Student: The target is the 23S rRNA methyltransferase RlmB: MSEQIYGIHAVNSILTHSPERLIEVFVLKGREDKRLQPLLNELYSLGIGVQFVNRQTLDKKADGEVHQGVIARVQAAKELNENDLDEILANKQNPLLLVLDGVTDPHNLGACLRTADAAGAVAVIVPKDKSAQLTSIARKVACGAAETVPLIRVTNLSRTLRDLQQNHNIWVVGTAGEATETIYQSKLTGPLALVMGAEGEGMRRLTREHCDQLISIPMAGSVSSLNVSVATGVCLFEIVRQRLGS

The starting binder is this nanobody: QVQLVESGGGLVQAGGSLRLSCAASGFTYDIRVMAWFRRAPGKEREFVAAIAYPLDLTYYTDSVKGRFTISRDHAKNTVSLQMNSLRPEDTAVYYCARLKYFDRAFTEELVEYWGQGTRVTVSA

How does it sit?

Tutor: The structures and all effects on binding are computed predictions, not measurements. Numbering is sequential along each chain, with no antibody scheme; here, residues up to 124 are the binder's and higher numbers are the target's.

In CDR1, Tyr29 and Asp30 lie against the target helix carrying Gln166, while Arg32 reaches Asp212. CDR2 gathers around Trp171 and extends to Lys187. CDR3 runs alongside Asp212 to Leu214 and meets the loop bearing Thr180 and Glu181. This design is the parent until a mutant improves on it.

Student: Arg32 forms a salt bridge with Asp212 and hydrogen bonds to the backbone of Gln165 and Ile170. What does arginine 32 to valine do to complex formation?

Tutor: Complex formation is predicted to be strongly disfavoured, and no reliable pose emerges. Valine is short and uncharged, so it presumably cannot replace those polar links.

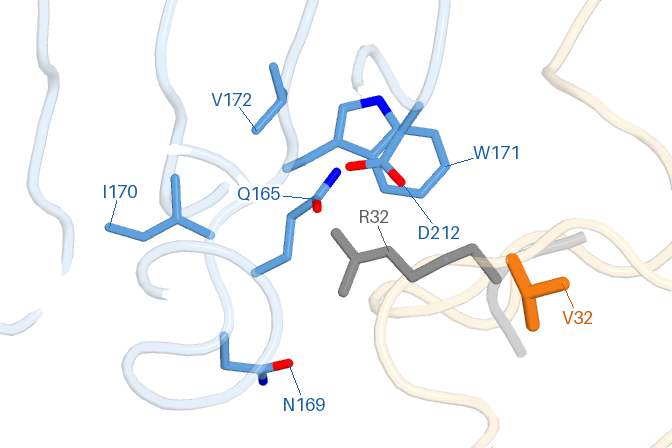
Arginine 32 to valine, overlaid on the parent's pose near Gln165, Ile170 and Asp212, with the old side chain gray, the new one orange and target residues blue. The close-ups each come from a single predicted structure, whose polar contacts are dashed; the description keeps to bonds found in a majority of the models.

Student: Asp103 rests against Thr180 and hydrogen bonds to it. Is aspartate 103 to serine worth making?

Tutor: Not for binding; little change is expected, so the parent stays. Serine keeps the hydrogen bond, though Phe102 loses touch with Gln213. The negative charge appears dispensable.

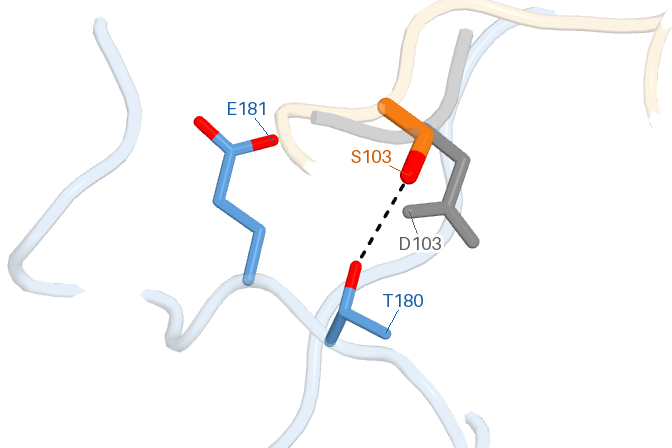
Aspartate 103 to serine, beside the target's Thr180 and Glu181.

Student: Take arginine 32 to glutamine, at the Asp212 salt bridge, with leucine 55 to methionine, against Trp171. Is affinity enhanced over the parent?

Tutor: No, predicted affinity is greatly diminished, and the binder cannot be placed with confidence. The replacements are not separated, but the valine mutant makes the loss of arginine the likelier cause.

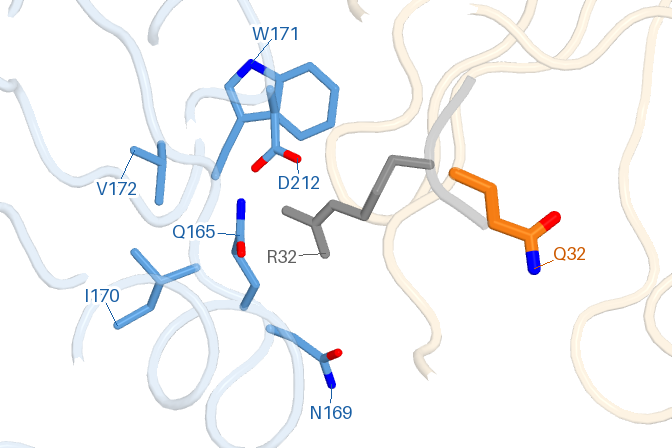
Arginine 32 to glutamine, near the target's Gln165, Ile170 and Asp212.

Student: How would arginine 32 to asparagine alone, facing Asp212 and the same backbone groups, affect complex formation?

Tutor: It is predicted to be heavily disfavoured, with no dependable pose. Polarity alone seems insufficient: asparagine can donate hydrogen bonds but lacks arginine's reach and charge.

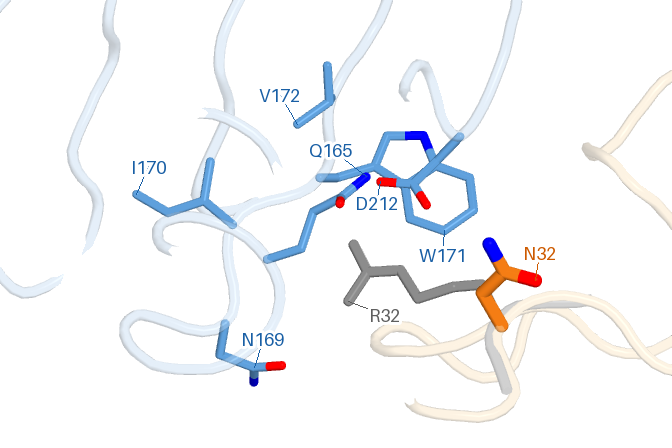
Arginine 32 to asparagine, overlaid on the parent's pose by Gln165, Ile170 and Asp212.

Student: Is arginine 32 to alanine worthwhile, within that same polar network?

Tutor: Probably not; binding is predicted to fall sharply, leaving the pose uncertain. Alanine is unlikely to clash, which suggests these mutants suffer from losing what arginine supplies.

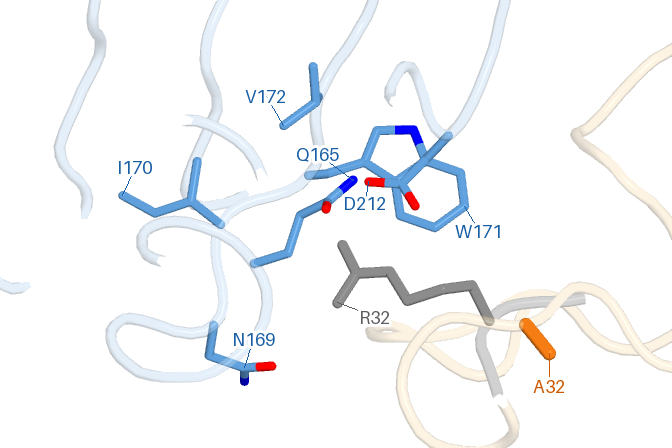
Arginine 32 to alanine, superimposed on the parent's pose near Gln165, Ile170 and Asp212.

Student: Tyr101 leans on Leu214. Does tyrosine 101 to leucine enhance affinity?

Tutor: Yes, predicted affinity is enhanced, and this becomes the parent. Leu101 settles against Asp212. Elsewhere Tyr53 meets Asn169 and Leu57 meets Trp171, while Phe102 leaves Gln213. Removing the rigid aromatic ring may let the binder seat better, CDR2 included.

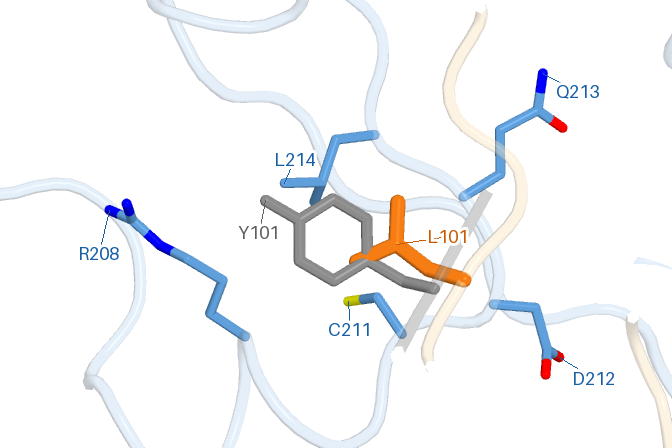
Tyrosine 101 to leucine, alongside the target's Cys211 to Leu214.

Student: In this parent, Leu55 touches Trp171 and Gly190, while Arg104 touches Glu181 and hydrogen bonds to Gln185. What is predicted for leucine 55 to glutamine with arginine 104 to histidine?

Tutor: Complex formation is predicted to be favoured, and both replacements are carried forward. Gln55 stays on Trp171 and adds hydrogen bonds to the backbone of Lys187 and Thr189. His104 hydrogen bonds to Glu181 and, through its own backbone, to Thr180. Asp56 also gains a salt bridge with Lys187. Glutamine's amide can satisfy backbone groups that leucine cannot, but either replacement could account for the gain.

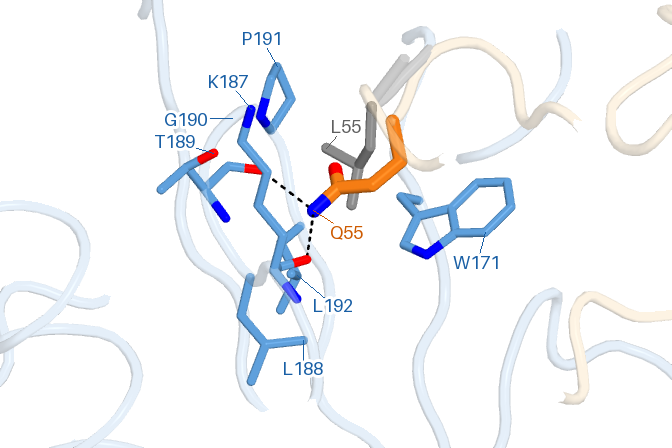
Leucine 55 to glutamine, among the target's Trp171, Lys187 and Thr189.

Student: Leu57 now contacts Trp171 and Lys187, and Leu101 lies along Asp212 to Leu214. Is leucine 57 to threonine with leucine 101 to tyrosine worth it?

Tutor: Probably not; a steep fall in binding is predicted, with no trustworthy pose. Tyr101 allows a pose in the starting design, so trimming the nonpolar contact at 57 may add to the damage, though that replacement is not seen alone.

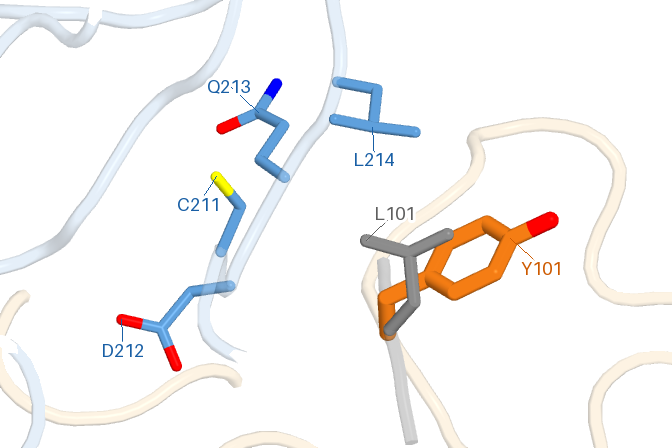
Leucine 101 to tyrosine, beside the target's Cys211 to Leu214.

Student: Does aspartate 103 to threonine, at the hydrogen bond to Thr180, improve on the parent's affinity?

Tutor: No, modelled affinity is comparable, and the parent is kept. The bond persists, Ala105 gains contact with Thr180, and Leu101 loses contact with Asp212. As with serine, a small hydroxyl side chain seems enough.

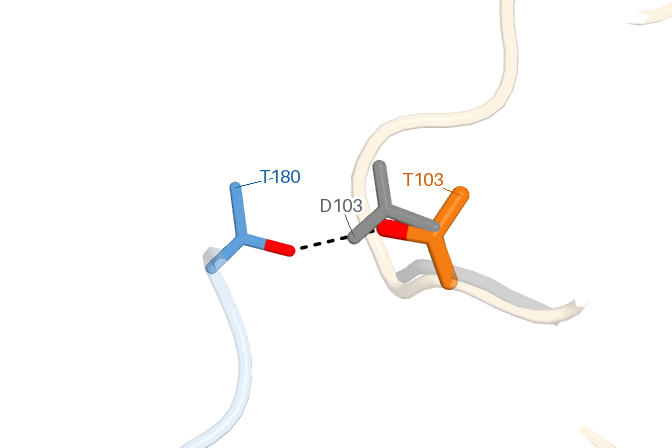
Aspartate 103 to threonine, next to the target's Thr180.

Student: What happens to complex formation with leucine 101 to proline, where the leucine lines Asp212, Gln213 and Leu214?

Tutor: It is predicted to be strongly disfavoured, and no convincing arrangement appears. Proline restricts the backbone and may distort the loop just where Phe102 makes a backbone-to-backbone hydrogen bond with Asp212.

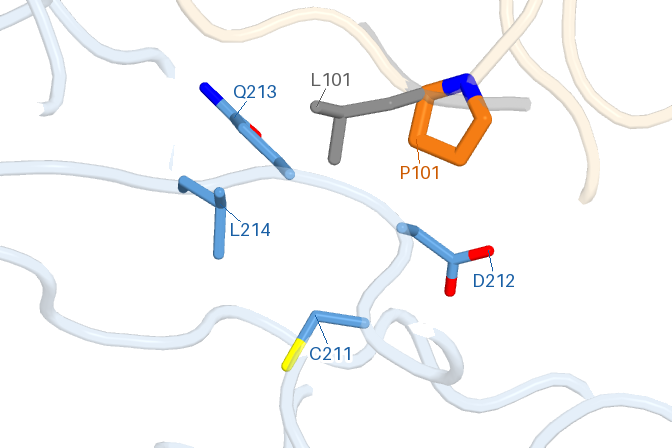
Leucine 101 to proline, facing the target's Cys211 to Leu214.

Student: Tyr53 only grazes Asn169 and Trp171. Would tyrosine 53 to valine pay off?

Tutor: Probably not; binding is predicted to fall. Valine still brushes Trp171, but Gln55 and Asp56 lose their respective hydrogen bond and salt bridge to Lys187, and His104 loses its backbone bond to Thr180. The tyrosine may help shape CDR2 despite making little contact itself.

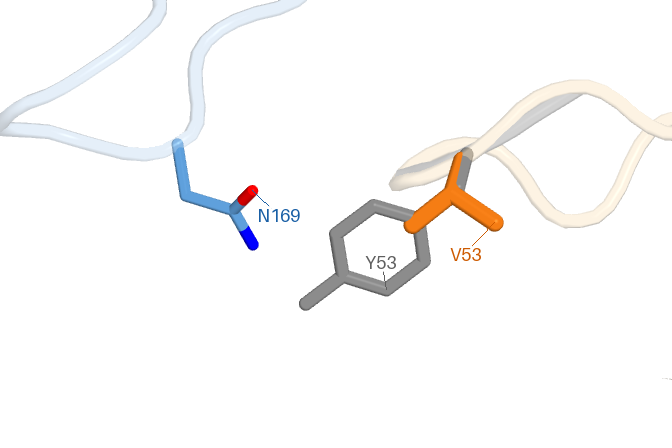
Tyrosine 53 to valine, near the target's Asn169.

Student: Phe102 sits against Trp171, with its backbone bonded to that of Asp212. Does phenylalanine 102 to tryptophan raise affinity?

Tutor: Yes, computed affinity is enhanced, making this the parent. Trp102 keeps both interactions and also reaches Gln213, although contacts of Arg32 with Trp171 and Leu101 with Asp212 recede. The larger ring probably covers more of this surface without disturbing the backbone pairing.

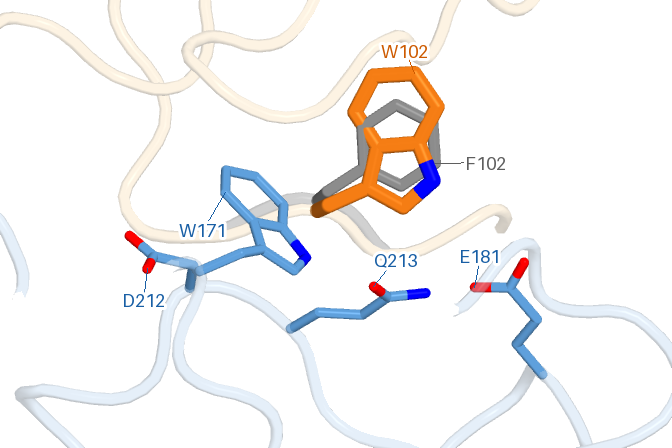
Phenylalanine 102 to tryptophan, among the target's Trp171, Asp212 and Gln213.

Student: Leu101 now just skims Cys211 to Leu214. What is the prediction for leucine 101 to isoleucine?

Tutor: It is predicted to leave complex formation essentially unaffected, so leucine stays. Isoleucine lies more closely against all four residues, and Arg32 regains Trp171. The added contacts bring no evident benefit.

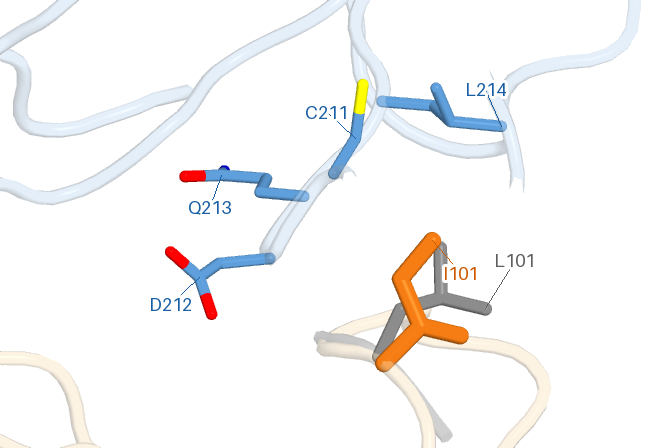
Leucine 101 to isoleucine, along the target's Cys211 to Leu214.

Student: Asp103 still touches and hydrogen bonds to Thr180. Is aspartate 103 to histidine worth considering?

Tutor: Probably not; weaker binding is predicted. Histidine keeps the hydrogen bond and Arg32 picks up Trp171, so the contacts do not readily explain the drop. Since serine and threonine are tolerated, the ring may be too bulky.

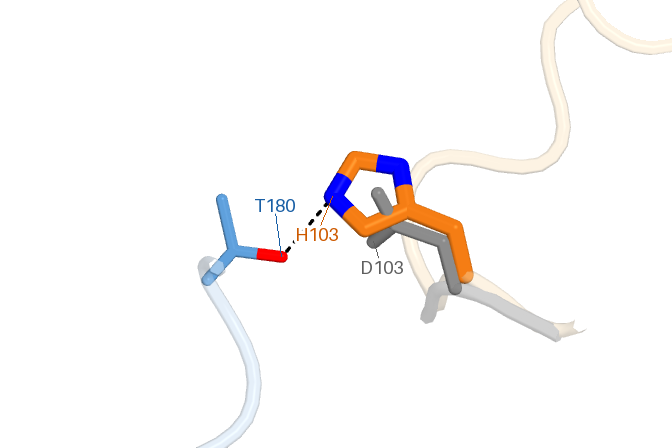
Aspartate 103 to histidine, beside the target's Thr180.

Student: Pro54 rests on Asn169 and Trp171, while Gln55 touches Trp171 and bonds to the backbone of Lys187 and Thr189. Does proline 54 to aspartate with glutamine 55 to isoleucine enhance affinity?

Tutor: No, it is predicted to be much diminished. Asp54 retains only Asn169, and Ile55 only Trp171. The Asp56 salt bridge to Lys187 and the Leu57 contact with Trp171 also disappear. Isoleucine's side chain cannot hydrogen bond, and aspartate is a poor partner for an aromatic face, so either or both may be responsible.

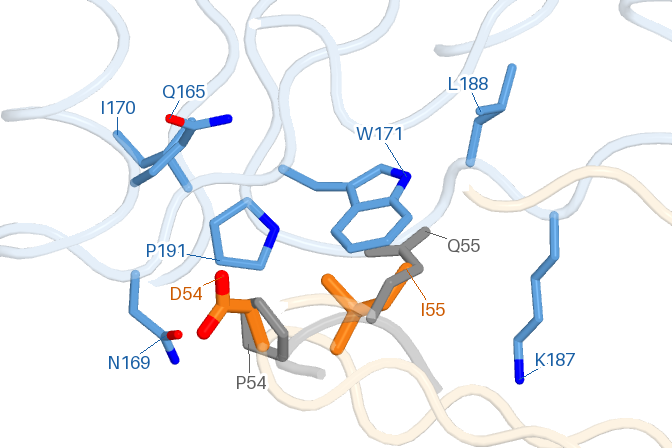
Proline 54 to aspartate and glutamine 55 to isoleucine, around the target's Asn169, Trp171 and Lys187.

Student: Val33 lies at the fringe of Trp171 and Asp212; Trp102 covers Trp171 and Gln213 and pairs with the Asp212 backbone. How does valine 33 to threonine with tryptophan 102 to leucine affect complex formation?

Tutor: It is predicted to be severely disfavoured, without a credible pose. Losing the broad aromatic surface is a plausible cause, but a contribution from the more polar residue at 33 cannot be excluded.

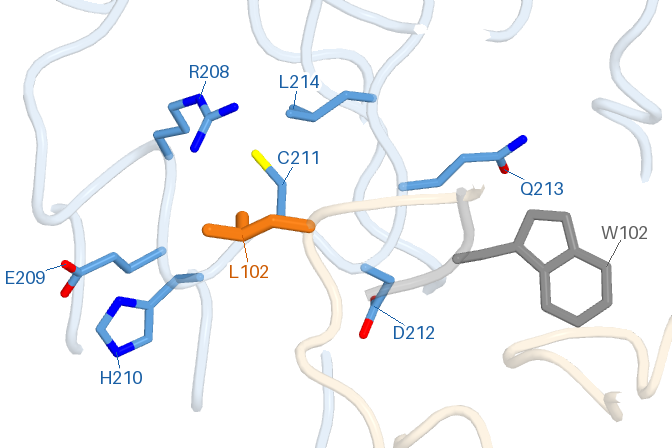
Tryptophan 102 to leucine, overlaid on the parent's pose beside Arg208 to Leu214.

Student: Given its light contact with Cys211 to Leu214, is changing leucine 101 to lysine worthwhile?

Tutor: Not for binding; no real change is expected. Lysine hydrogen bonds to the backbone of Arg208 and Cys211 and rests on Asp212, while Trp171 gains Arg32 and loses Pro54. The position apparently accepts a flexible charged chain as readily as an aliphatic one.

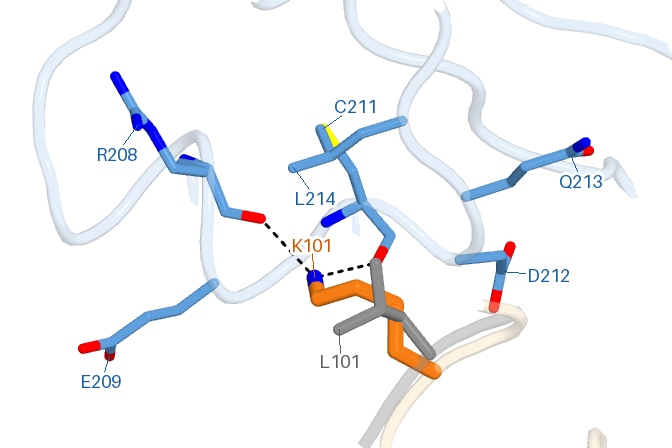
Leucine 101 to lysine, near the target's Arg208, Cys211 and Asp212.

Student: Which design is best overall?

Tutor: The one combining tyrosine 101 to leucine, leucine 55 to glutamine, arginine 104 to histidine and phenylalanine 102 to tryptophan. It is predicted to bind far better than the start, with a confidently modelled interface.

Its sequence is: QVQLVESGGGLVQAGGSLRLSCAASGFTYDIRVMAWFRRAPGKEREFVAAIAYPQDLTYYTDSVKGRFTISRDHAKNTVSLQMNSLRPEDTAVYYCARLKLWDHAFTEELVEYWGQGTRVTVSA

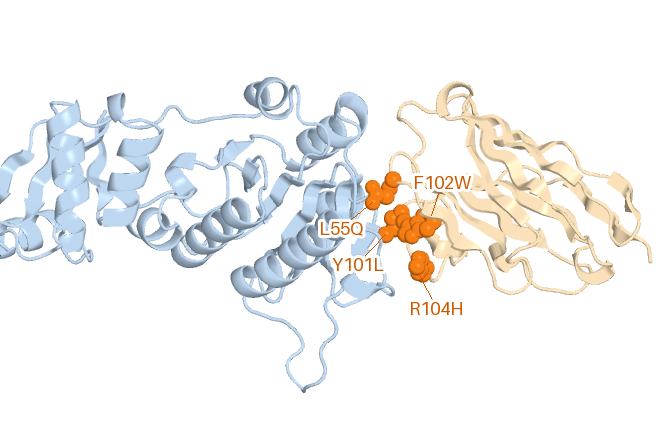
The whole final complex, with the target pale blue, the binder pale orange and side chains that differ from the start as orange spheres.

Student: So what does this target want from a binder?

Tutor: In CDR1, the predictions favour arginine at 32, whose long, charged side chain links Asp212 with the backbone of Gln165 and Ile170. Tyr29 and Asp30 contact the neighbouring helix, though no mutant probes them.

In CDR2, they favour Ala52, Pro54 and Leu57 as a nonpolar cover for Trp171, with Gln55 bonding to the target backbone and Asp56 pairing with Lys187. That picture rests on contacts and paired replacements, so individual contributions are uncertain.

In CDR3, they favour a large aromatic at 102, tryptophan over phenylalanine, with its backbone bonded to Asp212. Leucine, isoleucine and lysine serve about equally at 101, and a small hydrogen-bonding residue at 103 suits Thr180. Histidine at 104 partners Glu181, although it is only assessed together with Gln55.

The predictions argue against replacing Arg32, and against proline or tyrosine at 101, histidine at 103 and valine at 53. They also disfavour the paired replacements that remove Pro54, Leu57 or Trp102 from around the target's Trp171.